User: The target is cellular retinoic acid binding protein 2, from Neognathae.

Target sequence: MPNFSGNWKMKSSENFEELLKALGVNVMLRKIAVAAAAKPAVEIRQDGESFYIRTSTPVRTTEIRFRVGEEFEEQTVDGRPCKSLARWESEKKMVCEQRLLRGDGPKTGWAREMSSDGELILTMTADDVVCTRVYIRE

Starting nanobody, numbered sequentially along the chain: QVQLVESGGGLVQPGGRLRLSCAASGFSFRIDFMQWYRQSPGTERELVAAIAVEVGISDYGDSVKGRFTISRDNAKTTVYLEMNSLKPEDTATYYCSAQTGGQQYWGRGTQVTVSS

Co-folded model of the target and the binder:
Amino acid sequence: MPNFSGNWKMKSSENFEELLKALGVNVMLRKIAVAAAAKPAVEIRQDGESFYIRTSTPVRTTEIRFRVGEEFEEQTVDGRPCKSLARWESEKKMVCEQRLLRGDGPKTGWAREMSSDGELILTMTADDVVCTRVYIRE
Amino acid sequence: QVQLVESGGGLVQPGGRLRLSCAASGFSFRIDFMQWYRQSPGTERELVAAIAVEVGISDYGDSVKGRFTISRDNAKTTVYLEMNSLKPEDTATYYCSAQTGGQQYWGRGTQVTVSS
Repeated sequence: MPNFSGNWKMKSSENFEELLKALGVNVMLRKIAVAAAAKPAVEIRQDGESFYIRTSTPVRTTEIRFRVGEEFEEQTVDGRPCKSLARWESEKKMVCEQRLLRGDGPKTGWAREMSSDGELILTMTADDVVCTRVYIRE
Repeated sequence: QVQLVESGGGLVQPGGRLRLSCAASGFSFRIDFMQWYRQSPGTERELVAAIAVEVGISDYGDSVKGRFTISRDNAKTTVYLEMNSLKPEDTATYYCSAQTGGQQYWGRGTQVTVSS
């Protein structure tokens, strides 16, 4: 069973601006976010089914704490409050569905998967738009 | 108590200059973005300029690019909008906004009028 714990640096990112566009983020903020997101720092602490994940970029810092199988509150990529529920899709892949607390918007979610090479793959979705980010341990 | 207080608005002739300030206070969290919006009567608010406060990366709406500059002070609690080559169409109420923790906060606005 893989352990996601560690400090992670982003190696690659695909479709992040398209994801933000699908979420309705203003073009000006999208350009800034893309420029600022070149070096996000991610800290994960995993103890069994319990997770702490801190993501830091120059434009945003988020922290989530959850247990797989138990609903928790977080924010969508564009900052809207939501209820989230993570589950294991396989021994190496955790998927999370999100439901907005208020209002309507694109269907969102994420997945975190450990590759055979020990890389962390984050997938974020908004309707049919998929953003993929790959991280390596520091 | 979270507050955003704009100042520096006024009446200026076409081709003139103004410098707006927005002082942020009472925030418990790091401010991610600060932004300037403007609104004329009967229109929607328009995002004019934004800055990622920690690193100073900024961007502008097409209508003000090259004429307006957003910046922040060393303490990162005040942002400025330097407005050069002002035109009558820049006439609006200018609002400061701050975004932190997924929440967006607004000031009360300052009036800019560009007229002969």

Expert: Every structure and effect described here is computed, with nothing measured, and each outcome reflects how a prediction rates the interface.

User: The first trial introduces E54R in the nanobody's CDR2. What is predicted to happen to binding?

Expert: Predicted binding stays about where it is. E54 only grazes target P58, while the arginine forms a hydrogen bond to the backbone of V59 in the same target loop. Neither that bond nor the reversed charge brings a clear gain, so the starting design remains the template, the best design so far, on which the next trial builds.

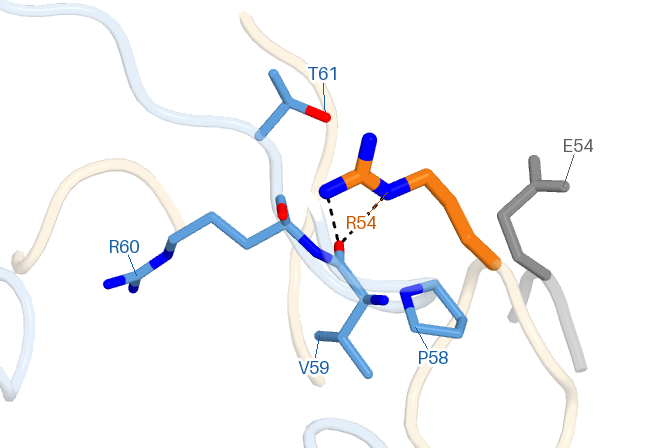
E54R beside target P58, V59, R60 and T61, with the old side chain gray, the new one orange and target residues blue. In every panel, a dashed line is a polar contact in that particular model; the text goes by what most predictions agree on, which may be fewer bonds.

User: Up, down or flat: how does D59T in CDR2 affect predicted binding?

Expert: Down, by a lot. Binder D59 rests against M28 and I32 on a target helix and forms a salt bridge with its K31. With threonine, the complex cannot be modelled with confidence. Losing the negative charge beside K31 is a plausible cause, though threonine's branched shape could also matter.

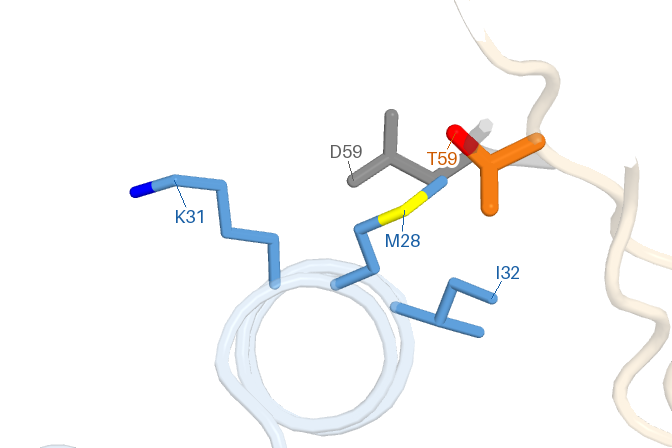
D59T with target M28, K31 and I32.

User: Are V55I, I57V and D59E, together in CDR2, tolerated without loss of predicted affinity?

Expert: Yes, with predicted affinity essentially unchanged. I55 contacts target P58 as valine does. The shorter V57 keeps target I32 but loses A35 and A36. E59 lies against M28, K31 and I32 without the salt bridge, which suggests that an acid can serve here without that exact pairing. The mutations could offset one another, and none is kept.

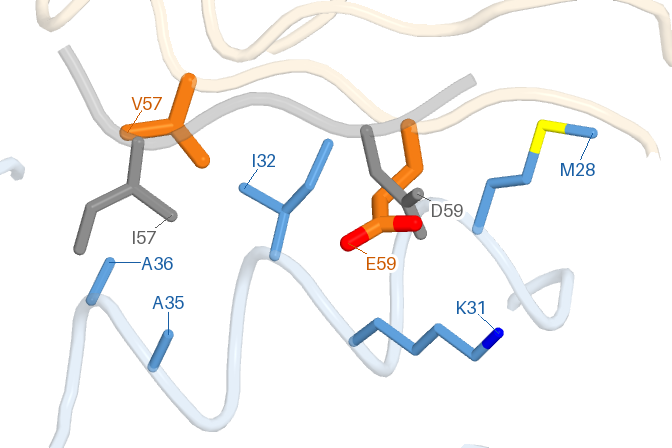
D59E and I57V with target M28, K31, I32, A35 and A36.

User: Is complex formation favoured or disfavoured by combining F33E, D59N and G101P?

Expert: Disfavoured in the prediction, which finds no reliable pose. In the template, F33 of CDR1 sits against the hydrophobic target residues L29, I32 and V59, a poor setting for glutamate. D59N removes the charge facing K31, and proline stiffens CDR3 where G101 brushes target Q75. Any of the three could be responsible.

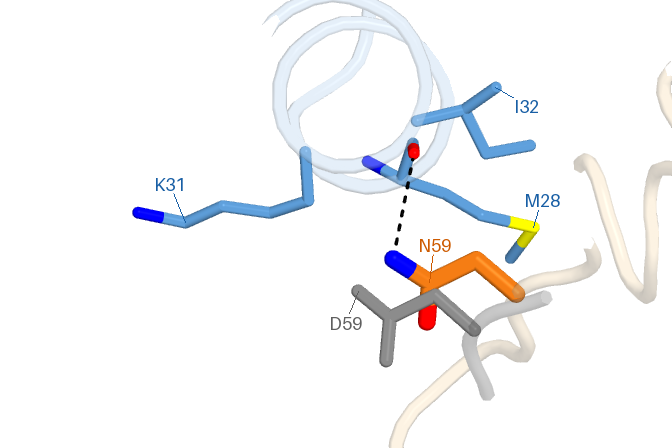
D59N with target M28, K31 and I32.

User: Is predicted binding better after T100S in CDR3, or not?

Expert: Better, yes, and T100S enters the template. Neither threonine nor serine holds a steady contact with the target, so the contacts do not explain the gain. Removing the methyl group might let CDR3 settle differently.

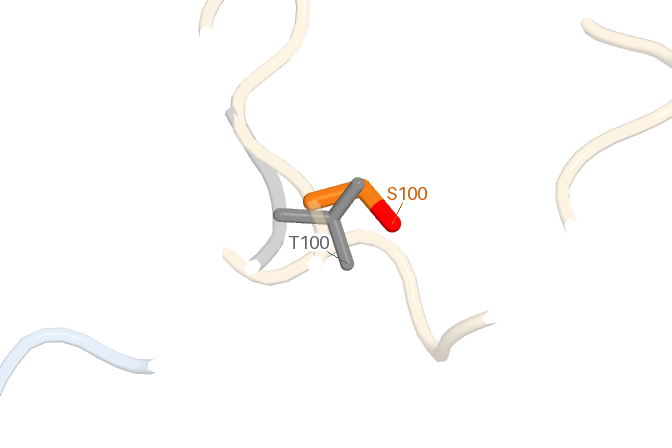
T100S, with the old binder laid onto the new pose and no target residue near enough to draw.

User: Is V55S in CDR2 expected to be deleterious to binding?

Expert: No, it is predicted to help, and it is carried forward. In the current template, V55 leans on target V59. Serine instead sits against P58 and hydrogen bonds to its backbone. Elsewhere, binder D32 gains a salt bridge with target R60, Q35 a hydrogen bond to N26, and Q99 a contact with L29, while binder R30 no longer lies close to the like-charged R60. A small polar residue seems to seat CDR2 better on this loop, with effects across the interface.

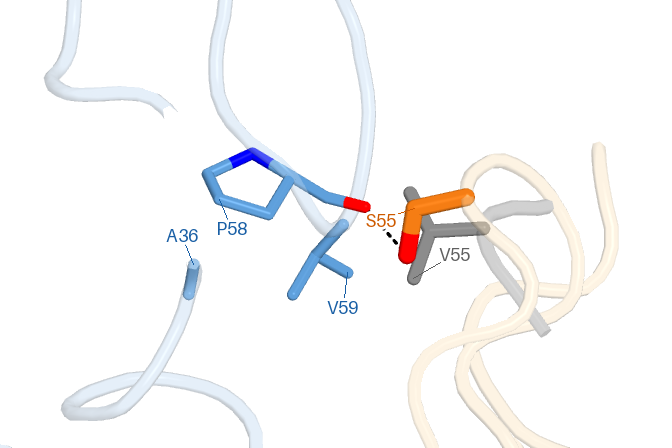
V55S with target A36, P58 and V59.

User: What happens to predicted binding if I introduce S58A in CDR2?

Expert: It holds steady. Serine and alanine both just skim target I32, so the hydroxyl appears to contribute little. The template keeps S58.

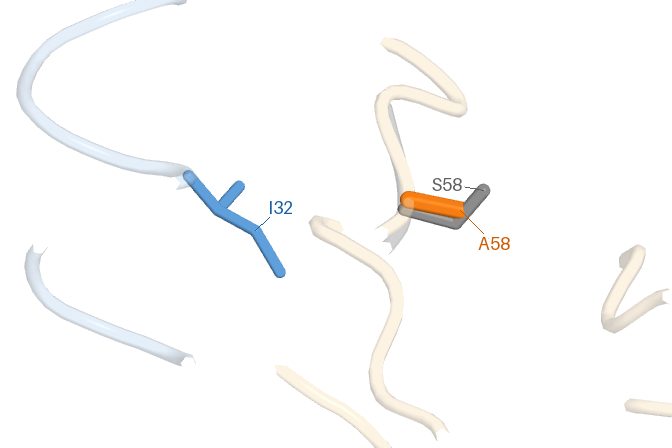
S58A beside target I32.

User: Does F29H in CDR1 send predicted binding up, down or nowhere?

Expert: Down, so the template stands. Binder F29 packs against P81 on a target strand, whereas histidine loses that contact and only grazes Q75. Binder R30 also comes close to target R60 again. The smaller, more polar ring probably leaves P81 without a good partner in this design.

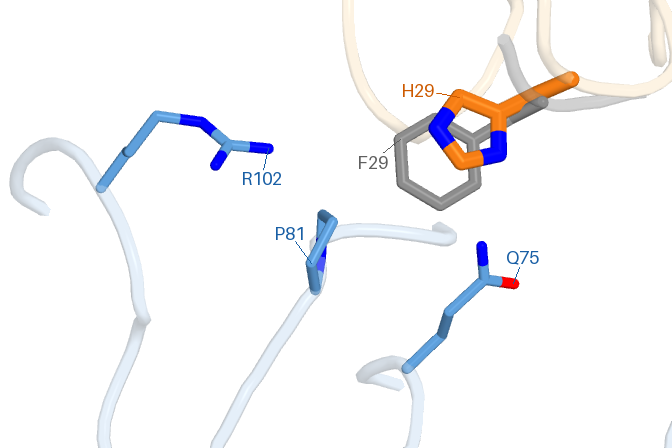
F29H with target Q75, P81 and R102.

User: Is E54L tolerated without a predicted loss of affinity?

Expert: Yes, tolerated, with predicted affinity about level. Glutamate makes only glancing contact with target P58 and V59, while leucine packs against V59 and R60. A nonpolar side chain can cover valine and the carbon stretch of arginine, but that brings no clear benefit here, and the mutation is not adopted.

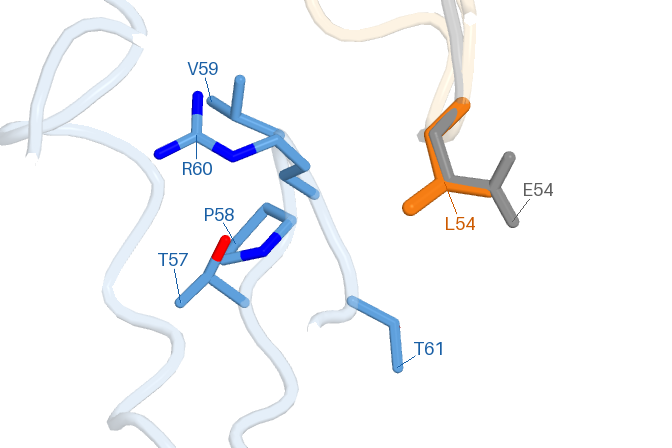
E54L against the target stretch from T57 to T61.

User: Do F29H, E54L and G101Q together favour or disfavour the complex?

Expert: They favour it in the prediction, and all three join the template. H29 gives up target P81 and has no stable contact, but Q101 now packs on P81, where glycine only brushes it along with Q75, G79 and R80. L54 covers target P58, V59 and R60. Meanwhile, binder R30 presses against R60, binder K65 approaches the like-charged K31, and Q99 loses L29.

Alone, F29H is unfavourable and E54L neutral, so Q101 may be taking over P81 from F29. G101Q is not tested by itself, however, and the gain belongs to the combination.

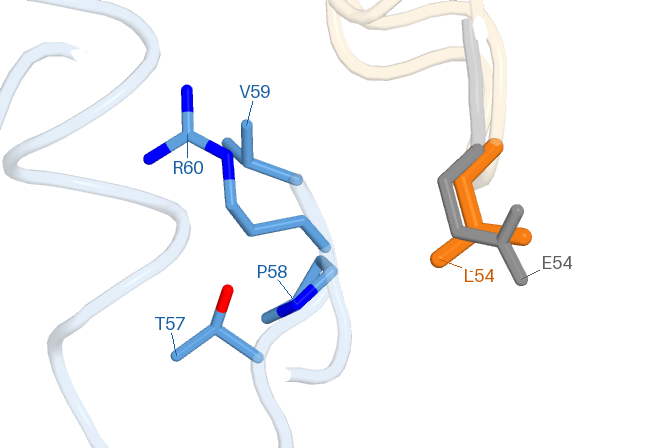
E54L with target T57, P58, V59 and R60.

User: On this new template, is binding modelled as better after S58A, or not?

Expert: Not better; modelled binding is much the same. Either residue again makes only slight contact with target I32. The position seems indifferent to this swap in both backgrounds, and serine stays.

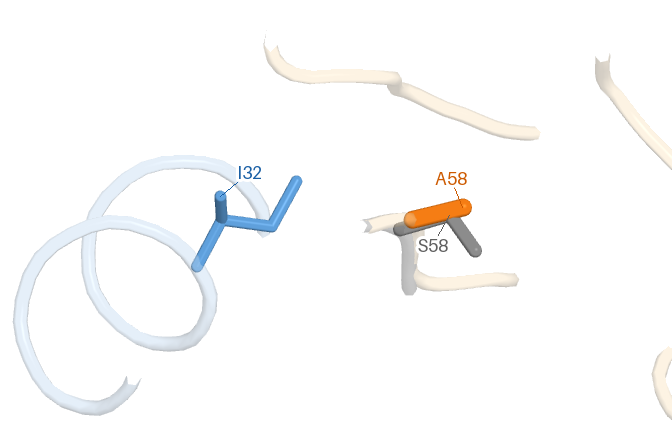
S58A next to target I32.

User: Is L54V deleterious to predicted binding?

Expert: Yes, deleterious, and leucine stays. Valine only grazes target P58 and V59 and no longer reaches R60. Also lost are the D32 salt bridge with R60, the R30 contact with R60, and the backbone hydrogen bond between binder S55 and target P58. Glutamate, arginine and leucine perform alike in earlier templates, so the trouble may be valine's short reach and its branching next to the backbone.

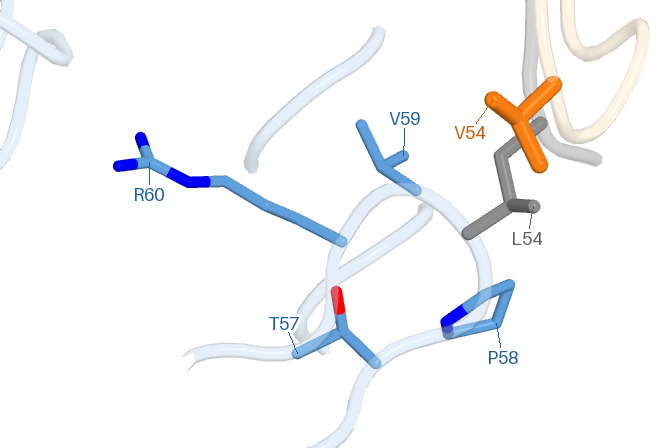
L54V with target T57, P58, V59 and R60.

User: Suppose I introduce A52T in CDR2. What happens to binding in the model?

Expert: Predicted binding decreases, so A52 is retained. Alanine fits against target V59, while the larger threonine touches I32, P58 and V59 only lightly. Binder L54 loses P58, S55 loses its backbone hydrogen bond to P58, and I57 loses A36. The added bulk probably nudges CDR2 out of its close fit.

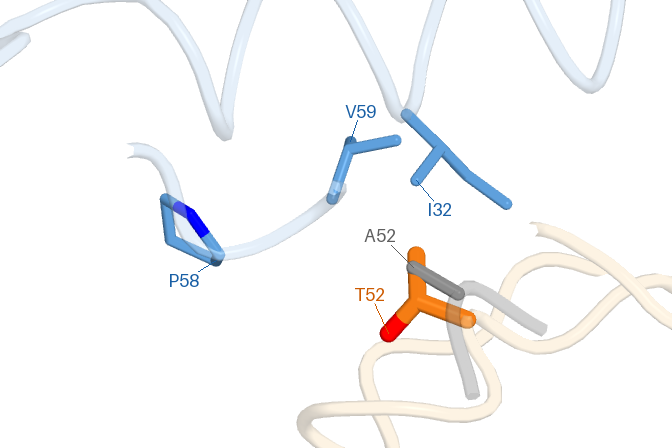
A52T with target I32, P58 and V59.

User: Up, down or flat for predicted binding with Q101V in CDR3?

Expert: Sharply down, and the template keeps glutamine. Q101 lies against target P81, but valine makes only faint contact with Q75, G79 and P81. Binder R30 also leaves R60. With H29 no longer covering P81, this patch may depend on glutamine's reach, and a branched residue may also suit the CDR3 backbone poorly.

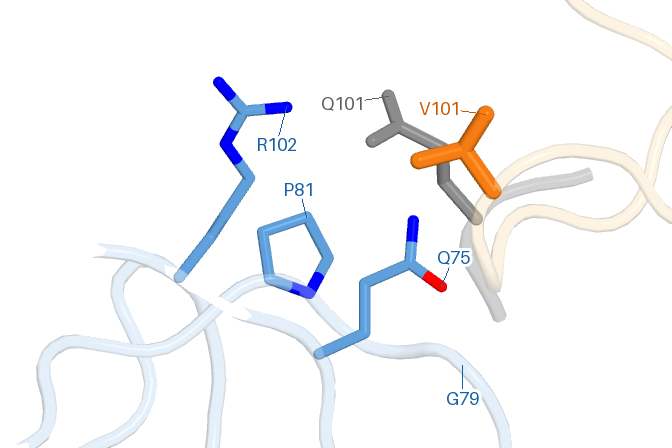
Q101V with target Q75, G79, P81 and R102.

User: Can R30G in CDR1 be made without losing predicted affinity?

Expert: Yes, predicted affinity hardly moves. Binder R30 packs against target R60 but also puts two positive charges side by side, and glycine makes no lasting contact. The lost packing and the relieved repulsion may roughly cancel. The template keeps R30.

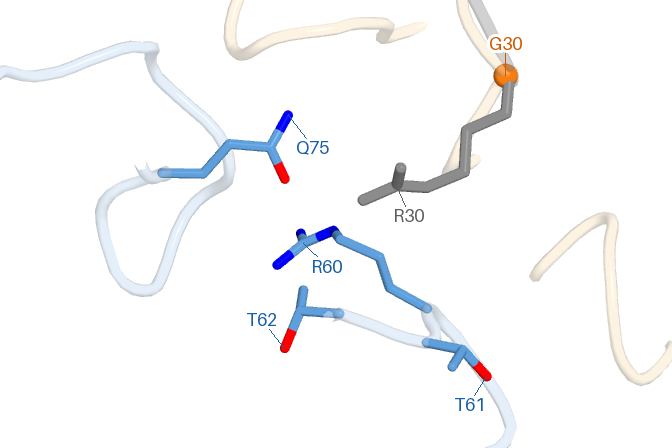
R30G with target R60, T61, T62 and Q75.

User: Is complex formation predicted to be favoured or disfavoured by M34F in CDR1?

Expert: Favoured, and M34F goes into the template. Neither residue contacts the target steadily, so the effect is presumably indirect. This position usually points into a nanobody's core, where a larger ring could shift neighbours such as F33 and Q35. In the model, binder I57 gains target A35, R30 moves off R60, and L54 loses P58, though none of these clearly accounts for the gain.

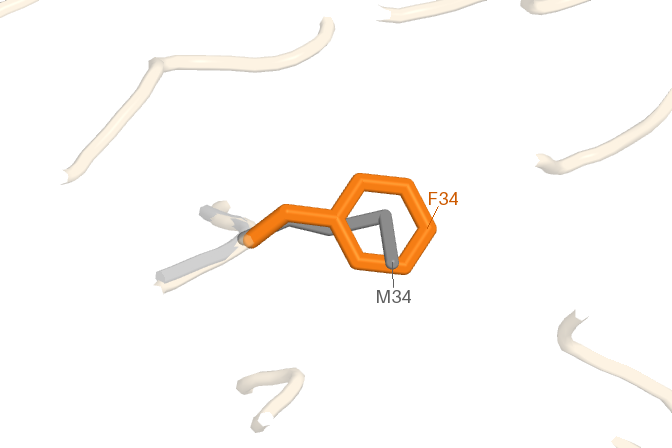
M34F, with no target residue close enough to draw.

User: Is predicted binding better after Q103R in CDR3, or not?

Expert: No better; it is about the same. Glutamine has no regular target contact, and arginine only brings a positive charge near target R102. Any repulsion appears mild, and Q103 stays.

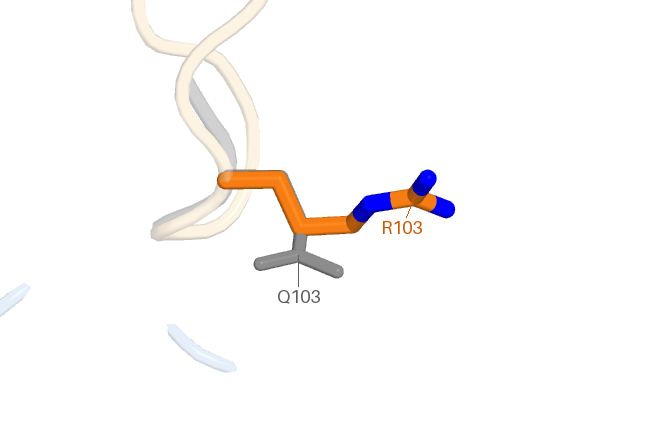
Q103R, with no target residue near enough to show.

User: Which design is best overall?

Expert: The template carrying F29H, M34F, E54L, V55S, T100S and G101Q. Its predicted binding is far better than that of the starting design, and its interface is modelled with confidence.

Final sequence: QVQLVESGGGLVQPGGRLRLSCAASGFSHRIDFFQWYRQSPGTERELVAAIAVLSGISDYGDSVKGRFTISRDNAKTTVYLEMNSLKPEDTATYYCSAQSQGQQYWGRGTQVTVSS

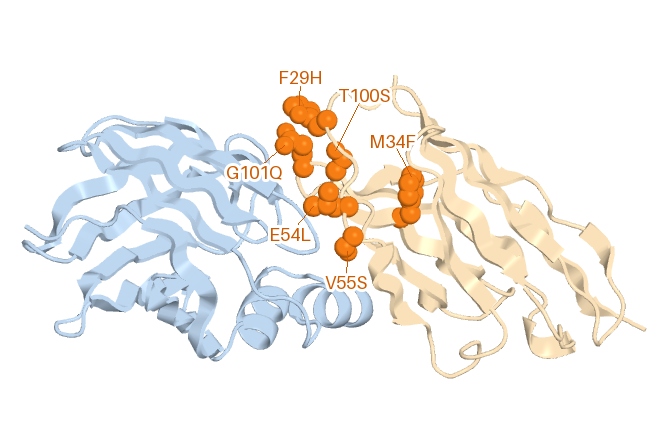
The whole final complex, with the target pale blue, the binder pale orange and the side chains that differ from the start as orange spheres.

User: What does this target want from a binder?

Expert: The predictions favour nonpolar cover for the target helix bearing M28, L29 and I32. Binder F33, L47, A50 and I57 supply it, with F33 also reaching target V59, and Q35 adds a hydrogen bond to N26. They also favour an acid at binder position 59, near target K31, although the final model shows packing there without a salt bridge.

Along the target loop from P58 to R60, they favour a small alanine at 52, a longer side chain such as leucine at 54, and a serine at 55 that hydrogen bonds to the backbone. Binder D32 pairs with R60. At the target strand, they favour keeping P81 covered, by F29 or by Q101, and in the final model binder G102 makes a backbone hydrogen bond to G79. Away from direct contact, they prefer F34 and S100.

The substitutions to avoid, going by the predictions, are short, branched ones: threonine at 52 or 59, and valine at 54 or 101. F29H without another partner for P81 also fares poorly, as does the combination of F33E, D59N and G101P. Positions 30, 58 and 103 tolerate the mutations tried, with no predicted gain.